# Shaping a nanobody against a MoaD/ThiS family protein

The target is a MoaD/ThiS family protein from Planctomycetia. The site is a largely hydrophobic face of its beta strands, bordered by charged residues, part of a helix and the C-terminal tail.

Target sequence: MINITVEFFGIPRQRTGEAEASVSLGNDQGTLAGLLHQLSRDFIDFGDTCVVDGQLDPLYIANRDGEEFLTDPASTLKDGDRILILSSDAGG

Starting nanobody (VHH): EVQLVESGGGQVETGGSLRLSCQASGSALRAKMMAWFRQRPGKEREFVATILTGDGETTYGSSVKGRFTISRDNAKSTVYLQMNSLKPEDTAVYYCYARRGRDSSWGQGTQVTVSS

A model of the two together, with the target as the first chain:
């Protein structure tokens, strides 16, 4: 099990109602895709609006710890990672 | 104590240009990511452009790509946003953002108003 902190900006923040969330993933689900799947289960509106076919909508981007952009759904995550979900969409 | 100070905002006509500056100090000097966000009237705060301080990799919001350029002067610990071909929908308060790990800082914002 790995524990991930996710920070939400813009529309993702609006759709989750949270500035951040803690997510636990099984070791075999420790990828960006696994994280997005769990977030979609935890936050239905986020999943319905921000995630398409297991990936972030192109208007959003994931960043690890403010140091690395993550675009590949298979990108591996580690326990203690902090993932920022950035939004270039203001709504509508 | 403010660790990020924005400047360069103001009023400009459609099609015009502005350059925003953000001066970092204190713990913001160690940021790994610097960014510009904006909050348009009645909207959520959205990212505009980001720059990684290590390799200089940049990312832009889709509505500004090709028109805005983020850059950084490492010697001055200053991040700039060059805004060209401005449109009324670019009217917003623009915020500087700095981040390292869990530590993050926001500036107080600078108003940009684009008149038709």

All structures and binding effects here are model predictions, so experiments might show something different. Residues are numbered sequentially along each chain, without an antibody numbering scheme. Each variant is made from the running best, initially the starting nanobody, and compared with it.

## CDR2 and CDR3 across the strands

Problem: What happens with L to F at position 52 and T to N at position 59, both in CDR2?

Solution: The pair is expected to reduce affinity and is dropped. Binder L52 and T59 both rest against target F69, and L52 also meets target E67. The variant has no reliable modelled placement, so its new contacts are unknown.

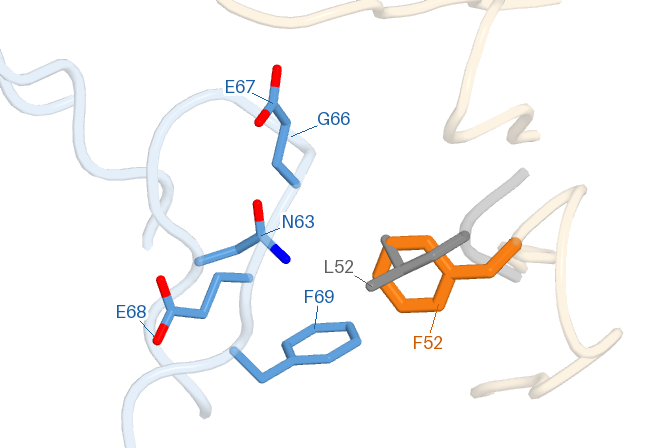
L to F at position 52 near target E67 and F69, with the old side chain gray, the new one orange and target residues blue. The close-ups each come from a single predicted structure, whose polar contacts are dashed; the text goes by what most predictions agree on, which may be fewer bonds.

Problem: What if L to F at position 52 comes with R to I at position 99?

Solution: Predicted affinity falls, and neither substitution is kept. In CDR3, R99 forms a salt bridge with target E7 and touches target L84, though it lies near the like-charged target R82. Isoleucine would remove both attraction and repulsion, but its position is uncertain.

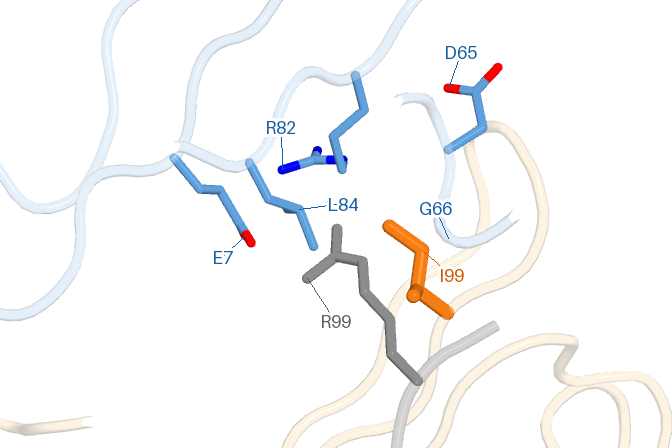
R to I at position 99, with target E7, R82 and L84.

Problem: How do T to S at position 50 and L to V at position 52 fare?

Solution: They are expected to reduce affinity, so the running best stands. Binder T50 only grazes target F69 and L86. Shortening it and L52 may leave this hydrophobic patch less covered, though no dependable structure confirms that.

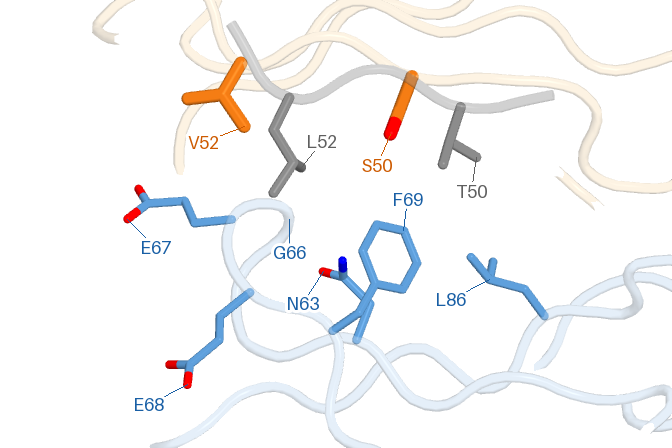
T to S at position 50 and L to V at position 52, with target E67, F69 and L86.

Problem: What comes of T to E at position 50 with R to E at position 102?

Solution: Weaker binding is predicted, and the pair is set aside. Binder R102 lies against target R82, so reversing its charge looks attractive, but E50 would bring a charge to a hydrophobic patch. The binding arrangement is unresolved, and the two effects cannot be separated.

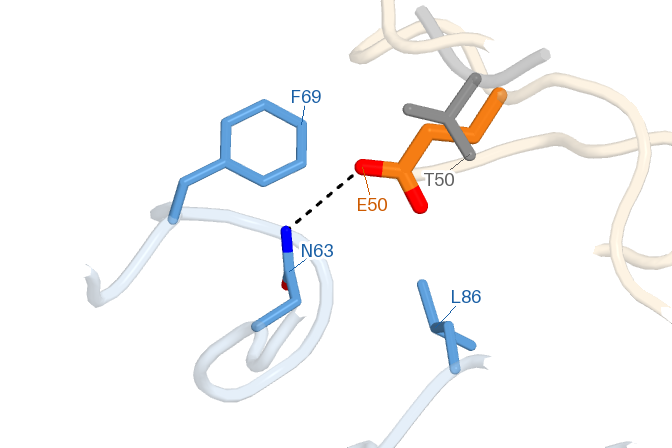
T to E at position 50, with target N63, F69 and L86.

Problem: What does D to T at position 55 do?

Solution: Affinity is expected to stay about the same, and the substitution is not adopted here. Neither side chain at this CDR2 position makes lasting contact with the target, which probably explains the indifference.

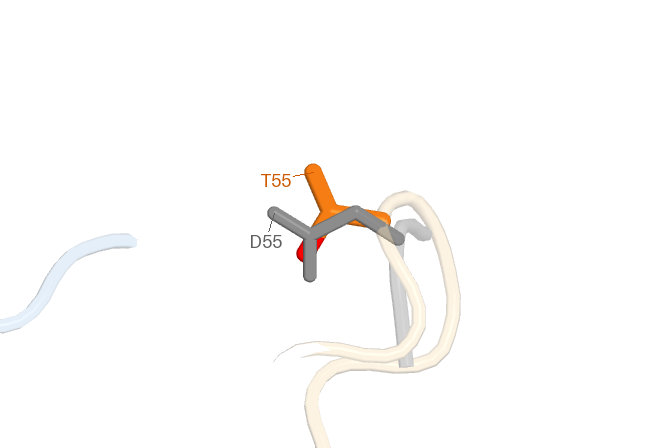
D to T at position 55, with no target residue near enough to draw.

Problem: What about T to K at position 59 plus R to K at position 102?

Solution: Predicted affinity hardly moves, leaving the running best in place. Binder K59 keeps target F69 and adds I61, while K102 still touches target R82. Elsewhere, CDR3 gains contacts with target D65 and G66, but the framework loses packing against target G10, S87 and S88. The gains and losses may cancel.

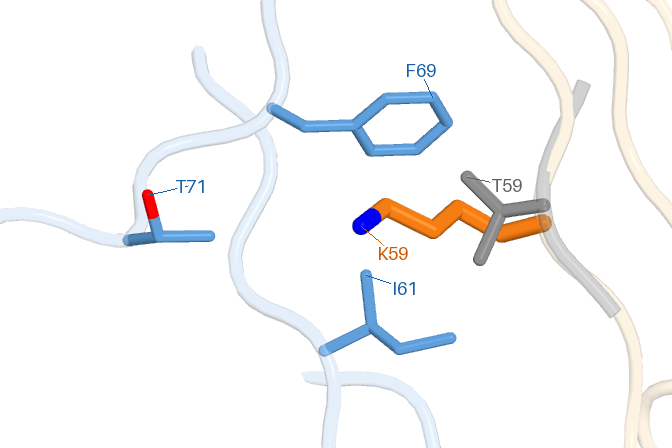
T to K at position 59, with target I61, F69 and T71.

Problem: How does L to F at position 52 combine with R to Y at position 102?

Solution: This variant is expected to reduce affinity sharply and is discarded. Tyrosine removes a positive charge beside target R82, yet two new rings may be hard to accommodate. No trustworthy placement is available to test that idea.

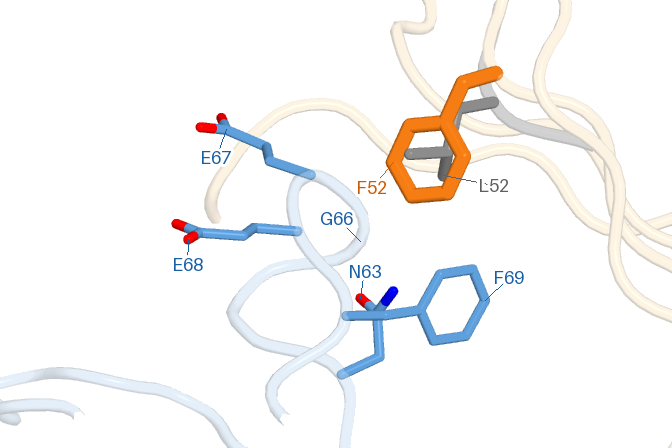
L to F at position 52, with target G66, E67 and F69.

Problem: And L to F at position 52 alone?

Solution: By itself it is expected to reduce affinity, so L52 stays. The new contacts are uncertain, but the space beside target E67 and F69 may suit leucine better than a larger, rigid ring.

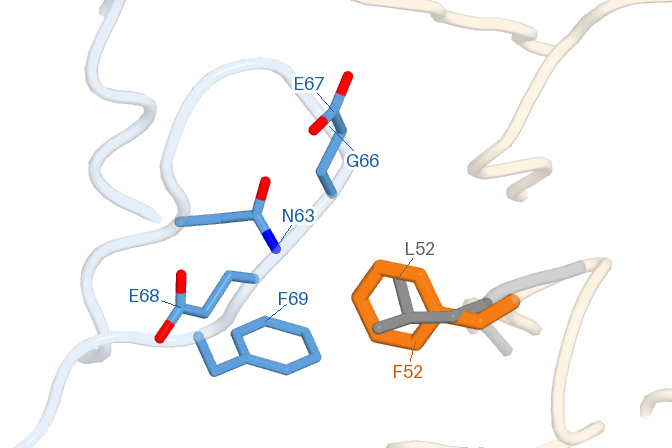
L to F at position 52, beside target E67, E68 and F69.

Problem: What follows from R to K at position 99 and S to H at position 104?

Solution: Modelled affinity drops, and both are left behind. Lysine preserves the charge that binder R99 offers target E7, but with a different shape, while binder S104 has no persistent contact to lose. The variant cannot be placed reliably, so the cause stays open.

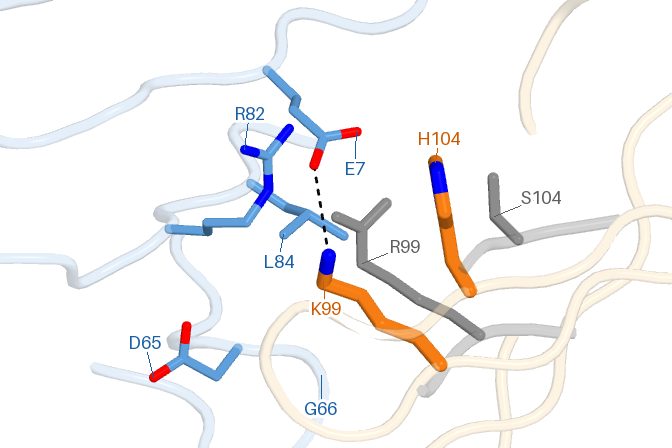
R to K at position 99 and S to H at position 104, with target E7, R82 and L84.

## Binder positions 50 and 33 at the hydrophobic face

Problem: What is the effect of T to I at position 50?

Solution: It is expected to enhance affinity greatly, and this variant becomes the running best. Where threonine only brushed target F69 and L86, isoleucine packs against F69. Replacing a hydroxyl with hydrocarbon bulk probably suits that ring.

Elsewhere, binder M33 reaches target N63, and framework R38 and R40 form salt bridges with target D89. Binder E46 loses its hydrogen bond to the backbone of target A90, and binder L52 parts from target E67.

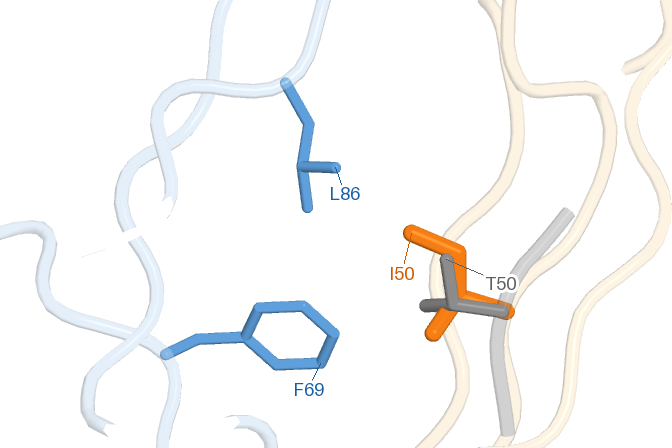
T to I at position 50, with target F69 and L86.

Problem: From there, what do I to N at position 50 and T to A at position 59 bring?

Solution: A large loss of affinity is predicted, so I50 and T59 remain. Both touch target F69. Polar asparagine and short alanine would plausibly cover the ring less well, although the variant's arrangement is unclear.

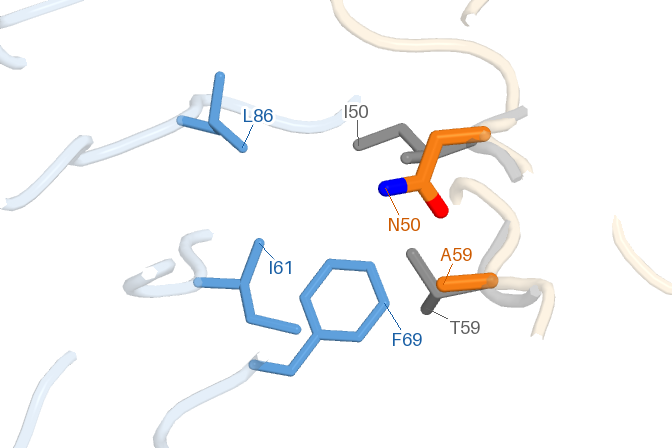
I to N at position 50 and T to A at position 59, overlaid on the earlier design's pose, with target I61, F69 and L86.

Problem: How does M to N at position 33, in CDR1, play out?

Solution: It is expected to reduce affinity substantially and is rejected. Binder M33 lies against target N63, G66 and L84. No firm placement emerges for asparagine, which probably lacks the reach and nonpolar surface to do the same.

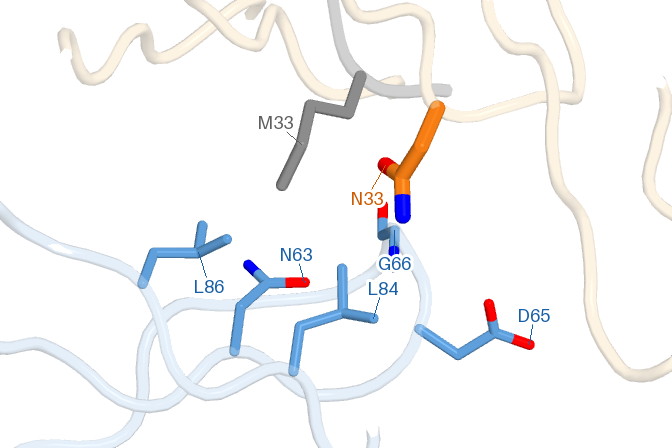
M to N at position 33, with target N63, G66 and L84.

Problem: What about I to V at position 50?

Solution: Expected affinity declines, and isoleucine is retained. Valine still touches target F69, so the contact partners alone do not explain the difference. With one carbon fewer, it may fill the space less completely.

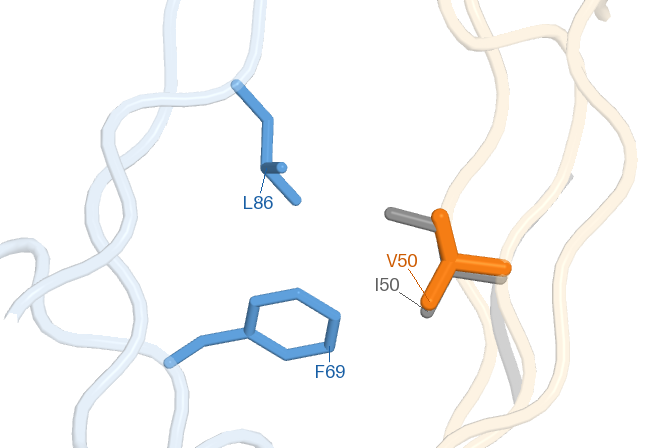
I to V at position 50, with target F69 and L86.

Problem: What results from M to H at position 33 and R to L at position 102?

Solution: Together they are expected to reduce affinity steeply, and neither is carried forward. Histidine may fit poorly where methionine meets target L84, while leucine alters the side chain facing target R82. Their contacts and separate contributions are unknown.

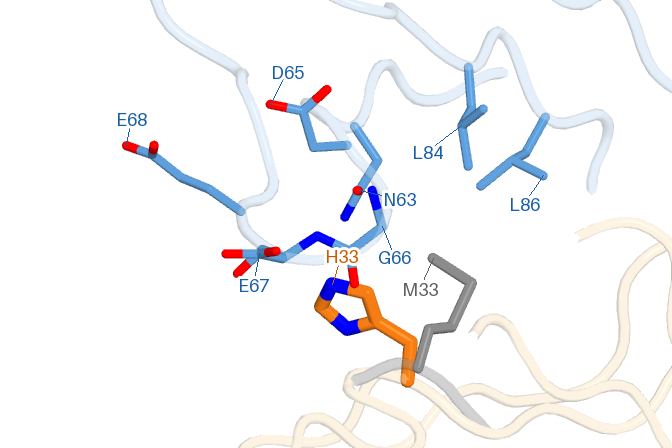
M to H at position 33, overlaid on the earlier design's pose, with target N63, G66 and L84.

## Around the target's D65 loop

Problem: What happens with D to T at position 55 and R to Y at position 99?

Solution: The pair is expected to enhance affinity and joins I50 in the running best. Binder Y99 gives up arginine's salt bridge to target E7 but takes a positive charge away from target R82. It keeps target L84, packs against D65 and G66, and hydrogen-bonds to D65.

Binder K32 gains packing on the same loop and a salt bridge to target D65, while binder M33 loses target N63 and binder E46 loses contacts with the target's tail. Tyrosine is the likely source of the gain, since T55 makes no stable contact and was neutral alone in the starting nanobody.

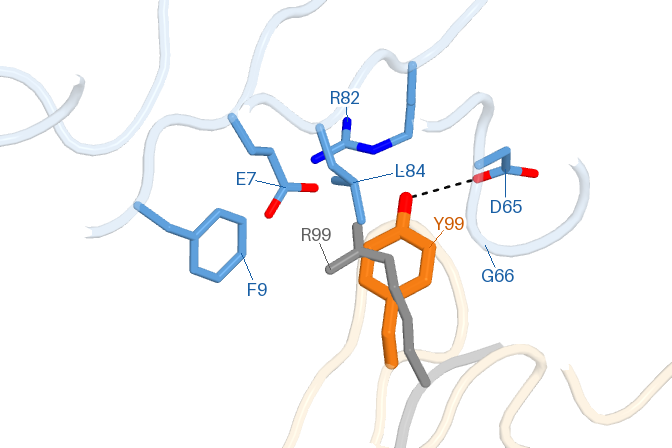
R to Y at position 99, with target E7, D65, G66, R82 and L84.

Problem: What does K to G at position 32 do?

Solution: This substitution is expected to reduce affinity, so K32 stays. Lysine forms salt bridges with target D65 and E67, whereas glycine scarcely reaches target G66. Binder R38 also loses target D89, and binder M33 loses target L84. New contacts, including binder Y99 with target E7 and R82, apparently do not compensate.

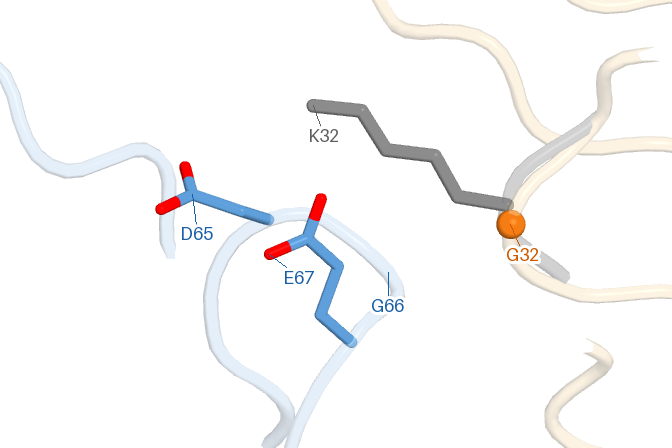
K to G at position 32, with target D65, G66 and E67.

## The whole interface

The best design carries T to I at position 50, D to T at position 55 and R to Y at position 99. Together these are expected to enhance affinity greatly over the start.

Final sequence: EVQLVESGGGQVETGGSLRLSCQASGSALRAKMMAWFRQRPGKEREFVAIILTGTGETTYGSSVKGRFTISRDNAKSTVYLQMNSLKPEDTAVYYCYAYRGRDSSWGQGTQVTVSS

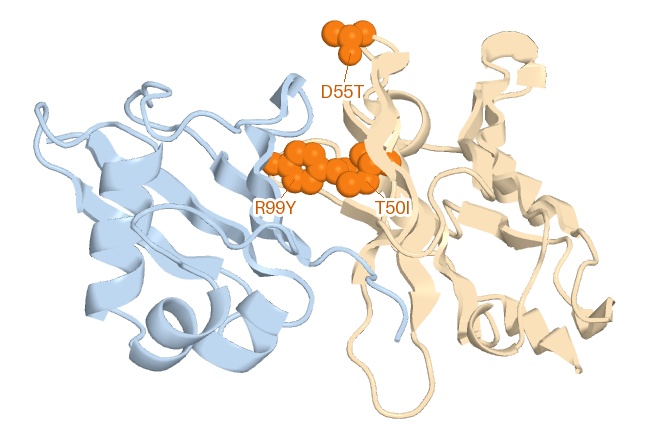
The final complex, with the target pale blue, the binder pale orange and side chains that differ from the start as orange spheres.

The predictions favor a binder that covers target F69 with well-fitted aliphatic side chains, isoleucine at 50 and leucine at 52, and keeps a long, nonpolar methionine at 33 against target G66 and L84. At the acidic edge around target D65 and E67, they favor a positive lysine at 32 and a tyrosine at 99 that both packs and hydrogen-bonds.

The framework also carries much of the modelled interface, although no variant tests it: binder F37 and W106 meet target F9, binder F47 lies on target I61 and L86, and binder R38 and R40 pair with target D89. Position 55 tolerates threonine, and positions 59 and 102 accept lysine together.

The predictions argue against shrinking I50 or making it polar, placing phenylalanine at 52, putting a short polar residue at 33, or removing the side chain of K32.